# Designing a minibinder for a HigA antidote protein

Our target is a HigA family addiction module antidote protein from a candidate division SR1 bacterium.

Target sequence: MKYEHPGVGLEMTLDNLNISQKQFAEIVGKSPTEVNHIINGRRAITPDWAFRICAVFGGKPSVWLSLQAKYDEQEYKNSLKYPQFLEIQKKAKKLIPSFA

The site combines hydrophobic residues, including Met12, Leu17, Val63, Trp64 and Leu67, with polar ones such as Glu4, Asn16 and Lys60.

Our starting binder, 79 residues long: MMTKKEKVEELIERLKNQPDKLSQWYARVLAVLLKDGLEEDIIAFLESILMYKDRTKGIVPVDEEAKKIYKLIEEIINS

It meets the target mainly through helices 2 and 3. Every structure and outcome here is computed, and none is measured. Each candidate edits the best binder so far, the parent.

## 1. Arg28 to Ile, Arg55 to Glu

Binder Arg28 forms a salt bridge with target Glu4 and touches Met1; binder Arg55 grazes target Leu17. The modelled interface deteriorates sharply. Ile28 keeps only Met1, and Glu55 stays peripheral. Losing the bridge may matter, though the edits are inseparable here.

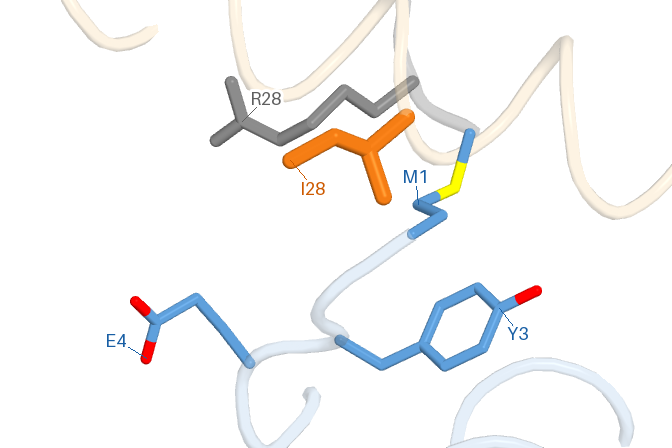
Arg28 to Ile near target Met1, Tyr3 and Glu4, with the old side chain gray, the new orange and the target blue. Throughout, dashed lines are the polar contacts of just the one model drawn; the description keeps to bonds found in a majority of the models.

## 2. Phe45 to Tyr, Lys57 to Pro

Phe45, in helix 3, brushes target Val63, while loop residue Lys57 skims target Asp15, Asn16 and Asn18. The pair is computed to be unfavorable. Tyr45 settles against Val63, but Pro57 makes no lasting contact. Proline may constrain the loop awkwardly.

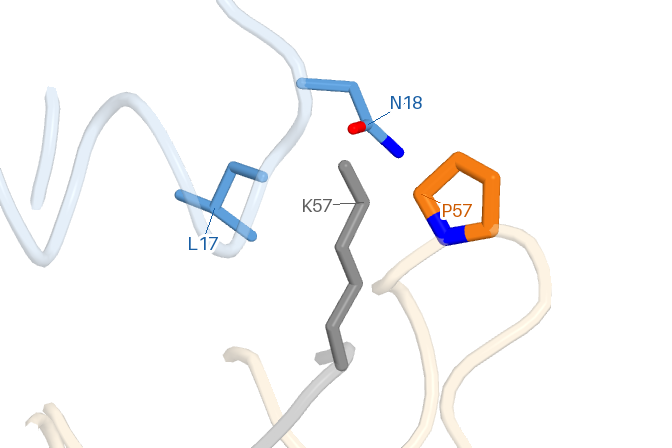
Lys57 to Pro near target Leu17 and Asn18, with the parent overlaid on the new pose.

## 3. Asp41 to Glu

In helix 3, Asp41 hydrogen-bonds to target Ser62 and touches Val63. The modelled interface improves, and we have a new parent. Glu41 keeps both partners and adds target Lys60, probably through its longer reach. Binder Phe45 also closes onto Val63.

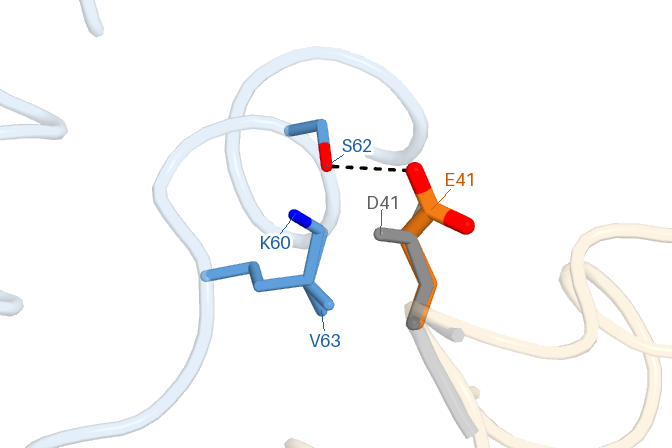
Asp41 to Glu beside target Lys60, Ser62 and Val63.

## 4. Leu22 to Gln, Ala44 to Arg

Leu22, in helix 2, lies against target Met12 and Asn16; Ala44, in helix 3, meets target Gly59 and Lys60. This candidate is inferior by the score. The binder shifts: Gln22 hydrogen-bonds to Asn16 but leaves Met12, and Arg44 finds no stable partner. Lost nonpolar contact may outweigh the new bond.

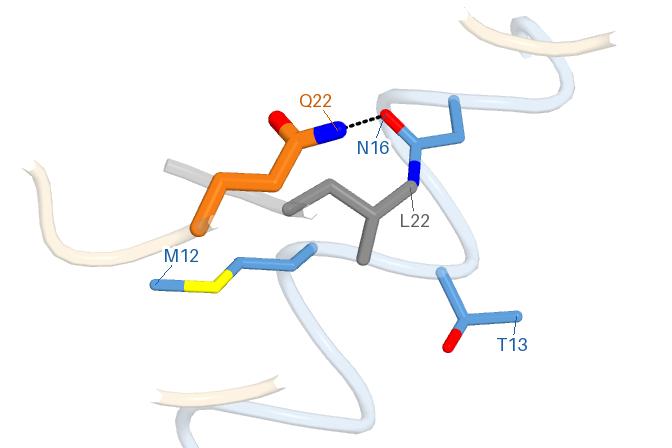
Leu22 to Gln beside target Met12, Thr13 and Asn16.

## 5. Leu33 to Ile, Ser48 to Glu

Leu33, in helix 2, rests on target Val63, and Ser48, in helix 3, grazes target Phe57, Gly58 and Gly59. The edits are predicted to destabilize the complex greatly. Both new residues keep those neighbors, so their contacts explain little, though binder Trp25 loses target Trp64.

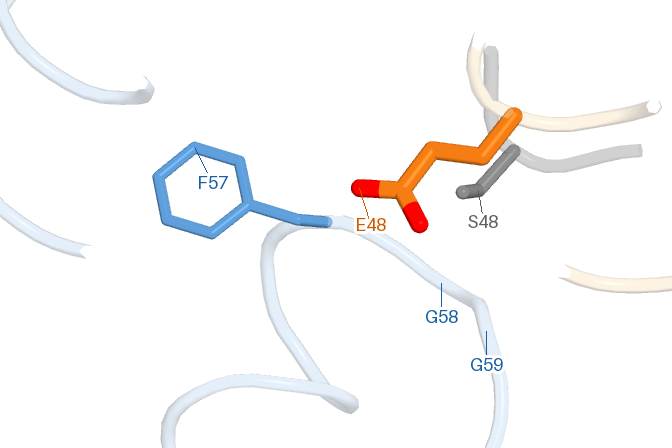
Ser48 to Glu near target Phe57, Gly58 and Gly59.

## 6. Trp25 to Ile, Lys57 to Ser

Trp25, in helix 2, covers target Gly9, Met12 and Trp64, while the Lys57 backbone hydrogen-bonds to target Asn16. This candidate is far inferior by the score, with no reliable placement on the target. Isoleucine probably cannot replace the broad ring, although Ser57 may contribute.

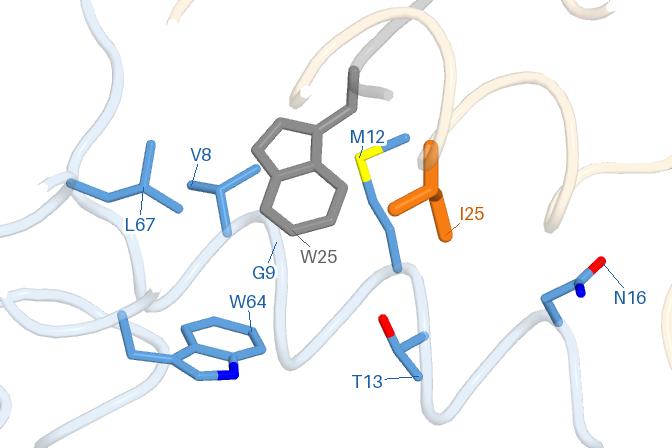
Trp25 to Ile among target residues including Gly9, Met12 and Trp64.

## 7. Leu33 to Val

We return to Leu33, which contacts target Val63. The modelled interface deteriorates markedly. Val33 still reaches Val63, but binder Phe45 no longer does. Valine, like the earlier isoleucine, branches close to the backbone, which may suit this helix poorly.

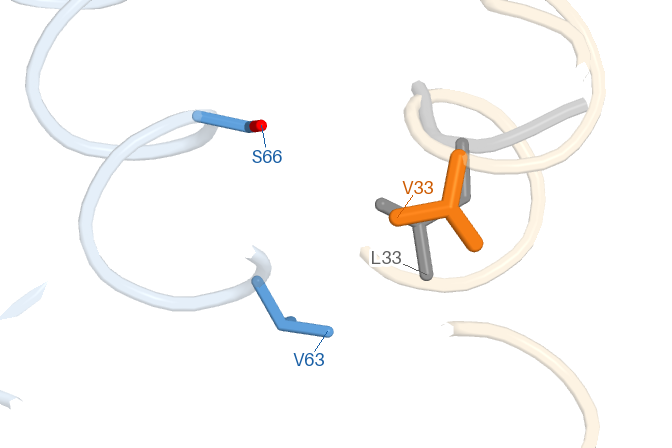
Leu33 to Val near target Val63 and Ser66.

## 8. Glu41 to Gln, Thr56 to Leu

Glu41 engages target Lys60, Ser62 and Val63; Thr56, in the loop, touches target Asn16. Together the edits are predicted to stabilize the complex, and both carry forward. The binder repositions, with Gln41 lightly touching target Ser66 and Lys70, Leu56 meeting target Leu17, and Trp25 gaining target Val8. The benefit may come from this overall fit.

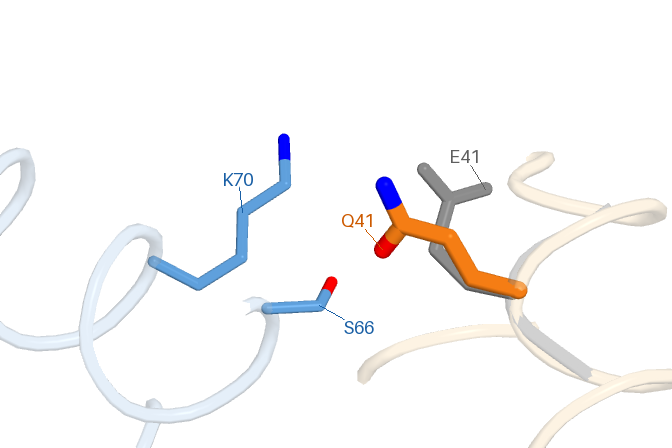
Glu41 to Gln near target Ser66 and Lys70, with the parent overlaid on the new pose.

## 9. Ser48 to Thr

Ser48 now hydrogen-bonds to the backbone of target Lys60. The edit is computed to be unfavorable. Thr48 loses that bond, and binder Tyr52 loses target Asn16 and Leu17. There may be little room for anything larger than serine.

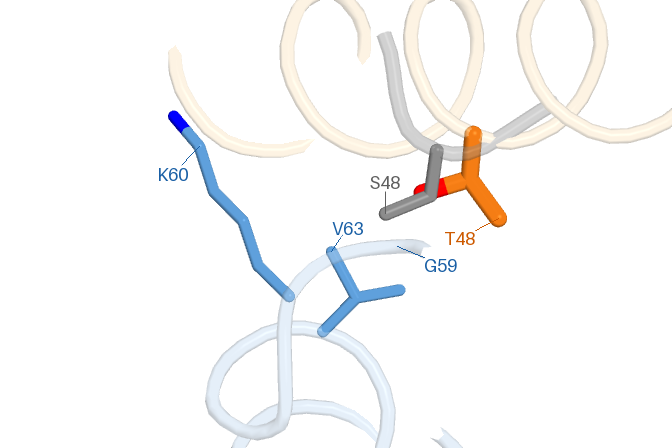
Ser48 to Thr near target Gly59, Lys60 and Val63.

## 10. Asp36 to Met

Asp36, in helix 2, touches and hydrogen-bonds to target Tyr3. The modelled interface deteriorates. The binder moves, Met36 lies against target Ser66 and Lys70, and Trp25 loses target Val8 and Leu67. The polar link probably helps hold the parent's orientation.

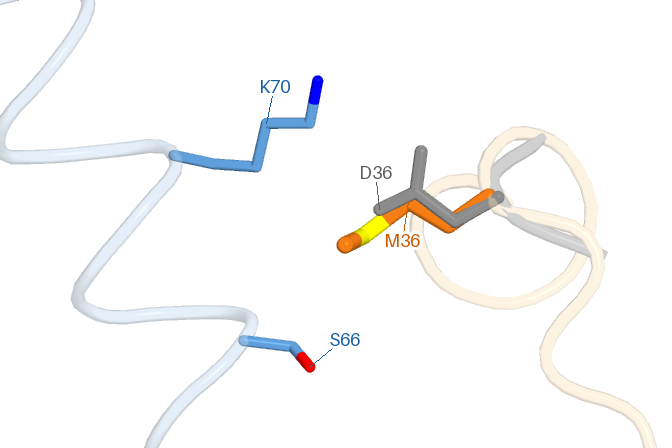
Asp36 to Met near target Ser66 and Lys70, with the parent overlaid on the new pose.

## 11. Arg28 to Glu, Val32 to Pro

Along helix 2, Arg28 pairs with target Glu4, and Val32 contacts target Met1, Lys2 and Tyr3. These edits are computed to be strongly unfavorable. Glu28 puts a negative charge beside Glu4, while Pro32 retains only Tyr3, gaining a backbone hydrogen bond. Repulsion and helix distortion are both plausible causes.

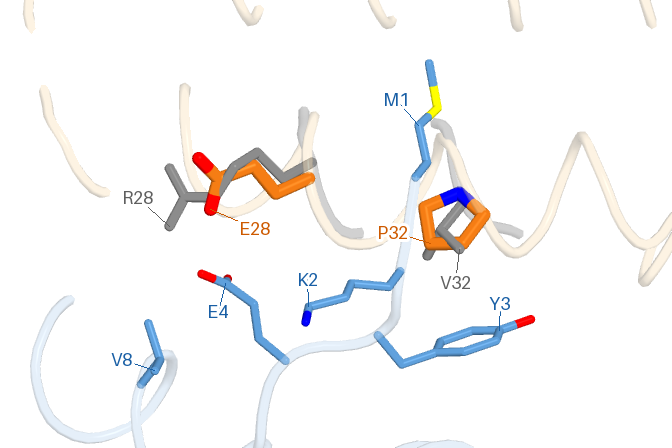
Val32 to Pro and Arg28 to Glu near target Met1, Lys2, Tyr3 and Glu4.

## 12. Trp25 to Ala, Leu56 to Ala

Trp25 spans target Val8, Gly9, Met12, Trp64 and Leu67; Leu56 touches target Leu17. The modelled interface deteriorates severely, leaving no trustworthy pose. This echoes candidate 6 and suggests that the ring anchors the binder, though neither candidate changes it alone.

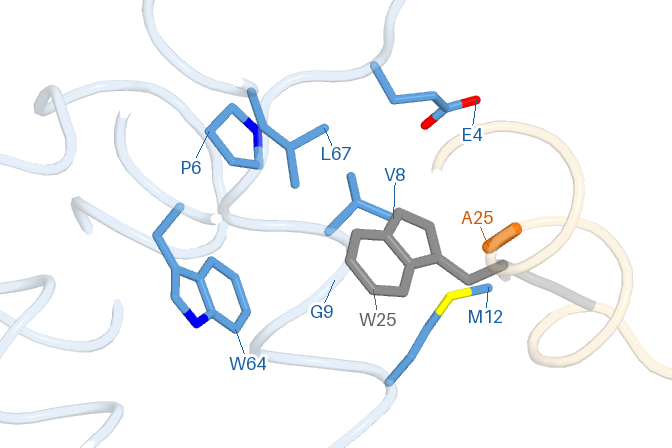
Trp25 to Ala among target residues including Val8, Met12, Trp64 and Leu67.

## 13. Val32 to Ala, Leu56 to Thr

Val32 sits against target Met1, Lys2 and Tyr3, and Leu56 against target Leu17. This candidate is superior by the score and becomes the parent. Ala32 keeps Lys2 and Tyr3 and adds a backbone hydrogen bond to Tyr3, while the restored Thr56 holds Leu17. Alanine may let the helix approach more closely, but the credit cannot be divided.

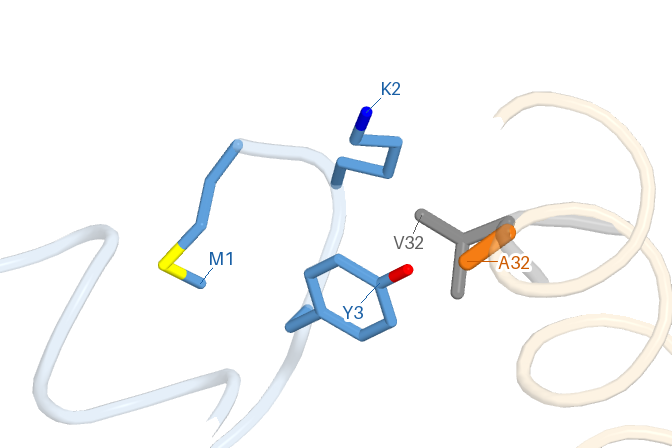
Val32 to Ala beside target Met1, Lys2 and Tyr3.

## 14. Leu38 to Gly, Gly58 to His

Both sit in binder loops: Leu38 touches target Lys70, and the Gly58 backbone hydrogen-bonds to target Asn16. The modelled interface is about as good as before, so the parent stays. Both contacts disappear, but a new salt bridge from binder Asp36 to Lys70 may compensate.

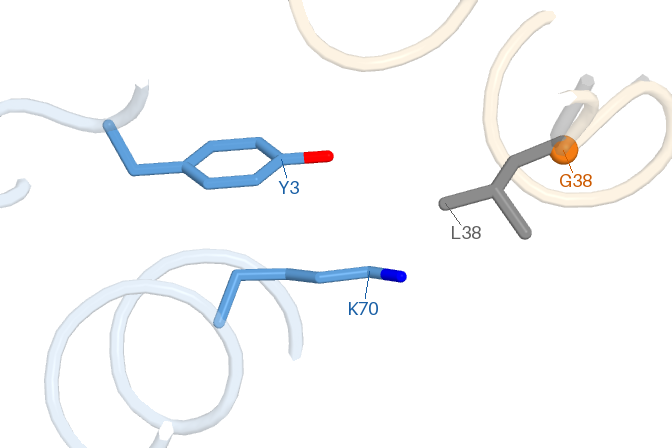
Leu38 to Gly near target Tyr3 and Lys70.

## 15. Arg55 to Gly

Arg55, in helix 3, now hydrogen-bonds to the backbone of target Ala55 and lies against target Phe57. The edit is predicted to destabilize the complex. Gly55 holds neither partner, and its flexibility may also loosen the helix.

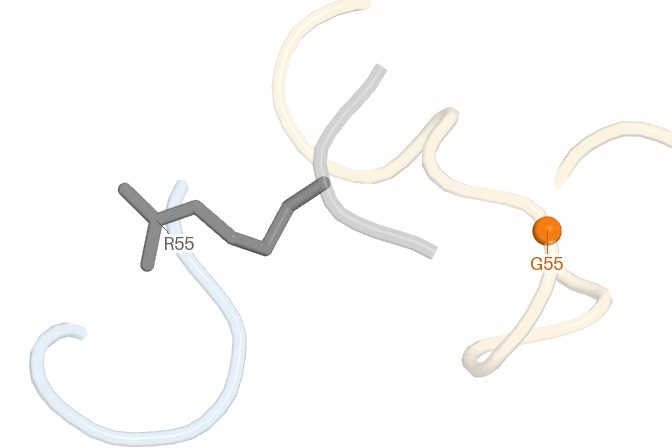
Arg55 to Gly, with the parent overlaid on the new pose and no target residue near enough to draw.

## 16. Asp36 to Leu, Gly58 to Asn

Asp36 forms a salt bridge with target Lys2 and a hydrogen bond to Tyr3; binder Gly58 bonds to target Asn16. The result is far inferior by the score. Leu36 merely rests on Tyr3, and Asn58 disengages. Since candidate 14 tolerates losing the Gly58 bond, removing the aspartate is the likelier cause.

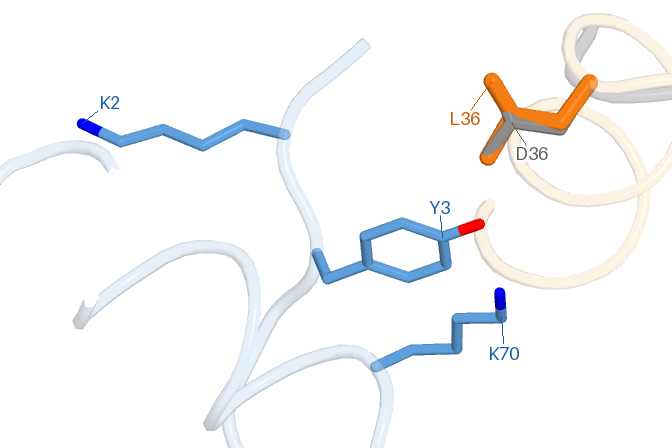
Asp36 to Leu near target Lys2, Tyr3 and Lys70.

## What this target wants

Candidate 13 is the best overall, with a confidently predicted interface far superior to the start. Its net edits are just Val32 to Ala and Asp41 to Gln.

Final sequence: MMTKKEKVEELIERLKNQPDKLSQWYARVLAALLKDGLEEQIIAFLESILMYKDRTKGIVPVDEEAKKIYKLIEEIINS

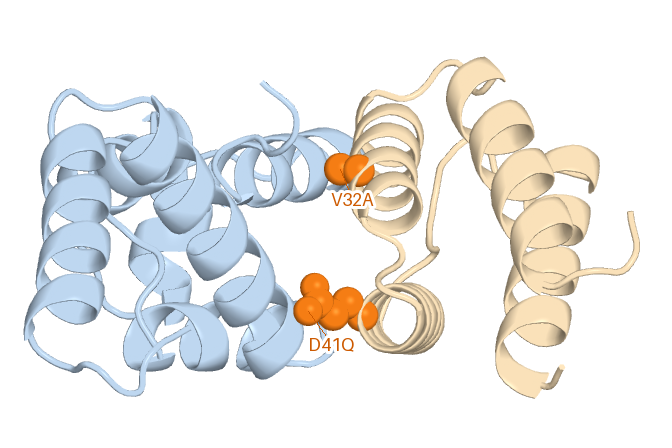
The final complex, with the target pale blue, the binder pale orange and side chains that differ from the start as orange spheres.

On helix 2, the predictions favor a broad aromatic at 25 over the target's Met12, Trp64 and Leu67 patch, with leucine at 22 and 33. Toward the target's N-terminus, they favor Arg28 opposite Glu4, a small Ala32 against Tyr3, and Asp36 beside Lys2.

On helix 3, they favor polar Gln41 near target Ser66, a small Ser48 at the target's Lys60 backbone, and Arg55 reaching target Ala55 and Phe57. Binder Phe45 covers target Val63, while Tyr52 and Thr56 cover target Leu17.

They disfavor valine at 33, threonine at 48, glycine at 55 and hydrophobic side chains at 36. On the evidence of paired edits only, they also argue against shrinking Trp25, removing the positive charge at 28, or placing proline at 32.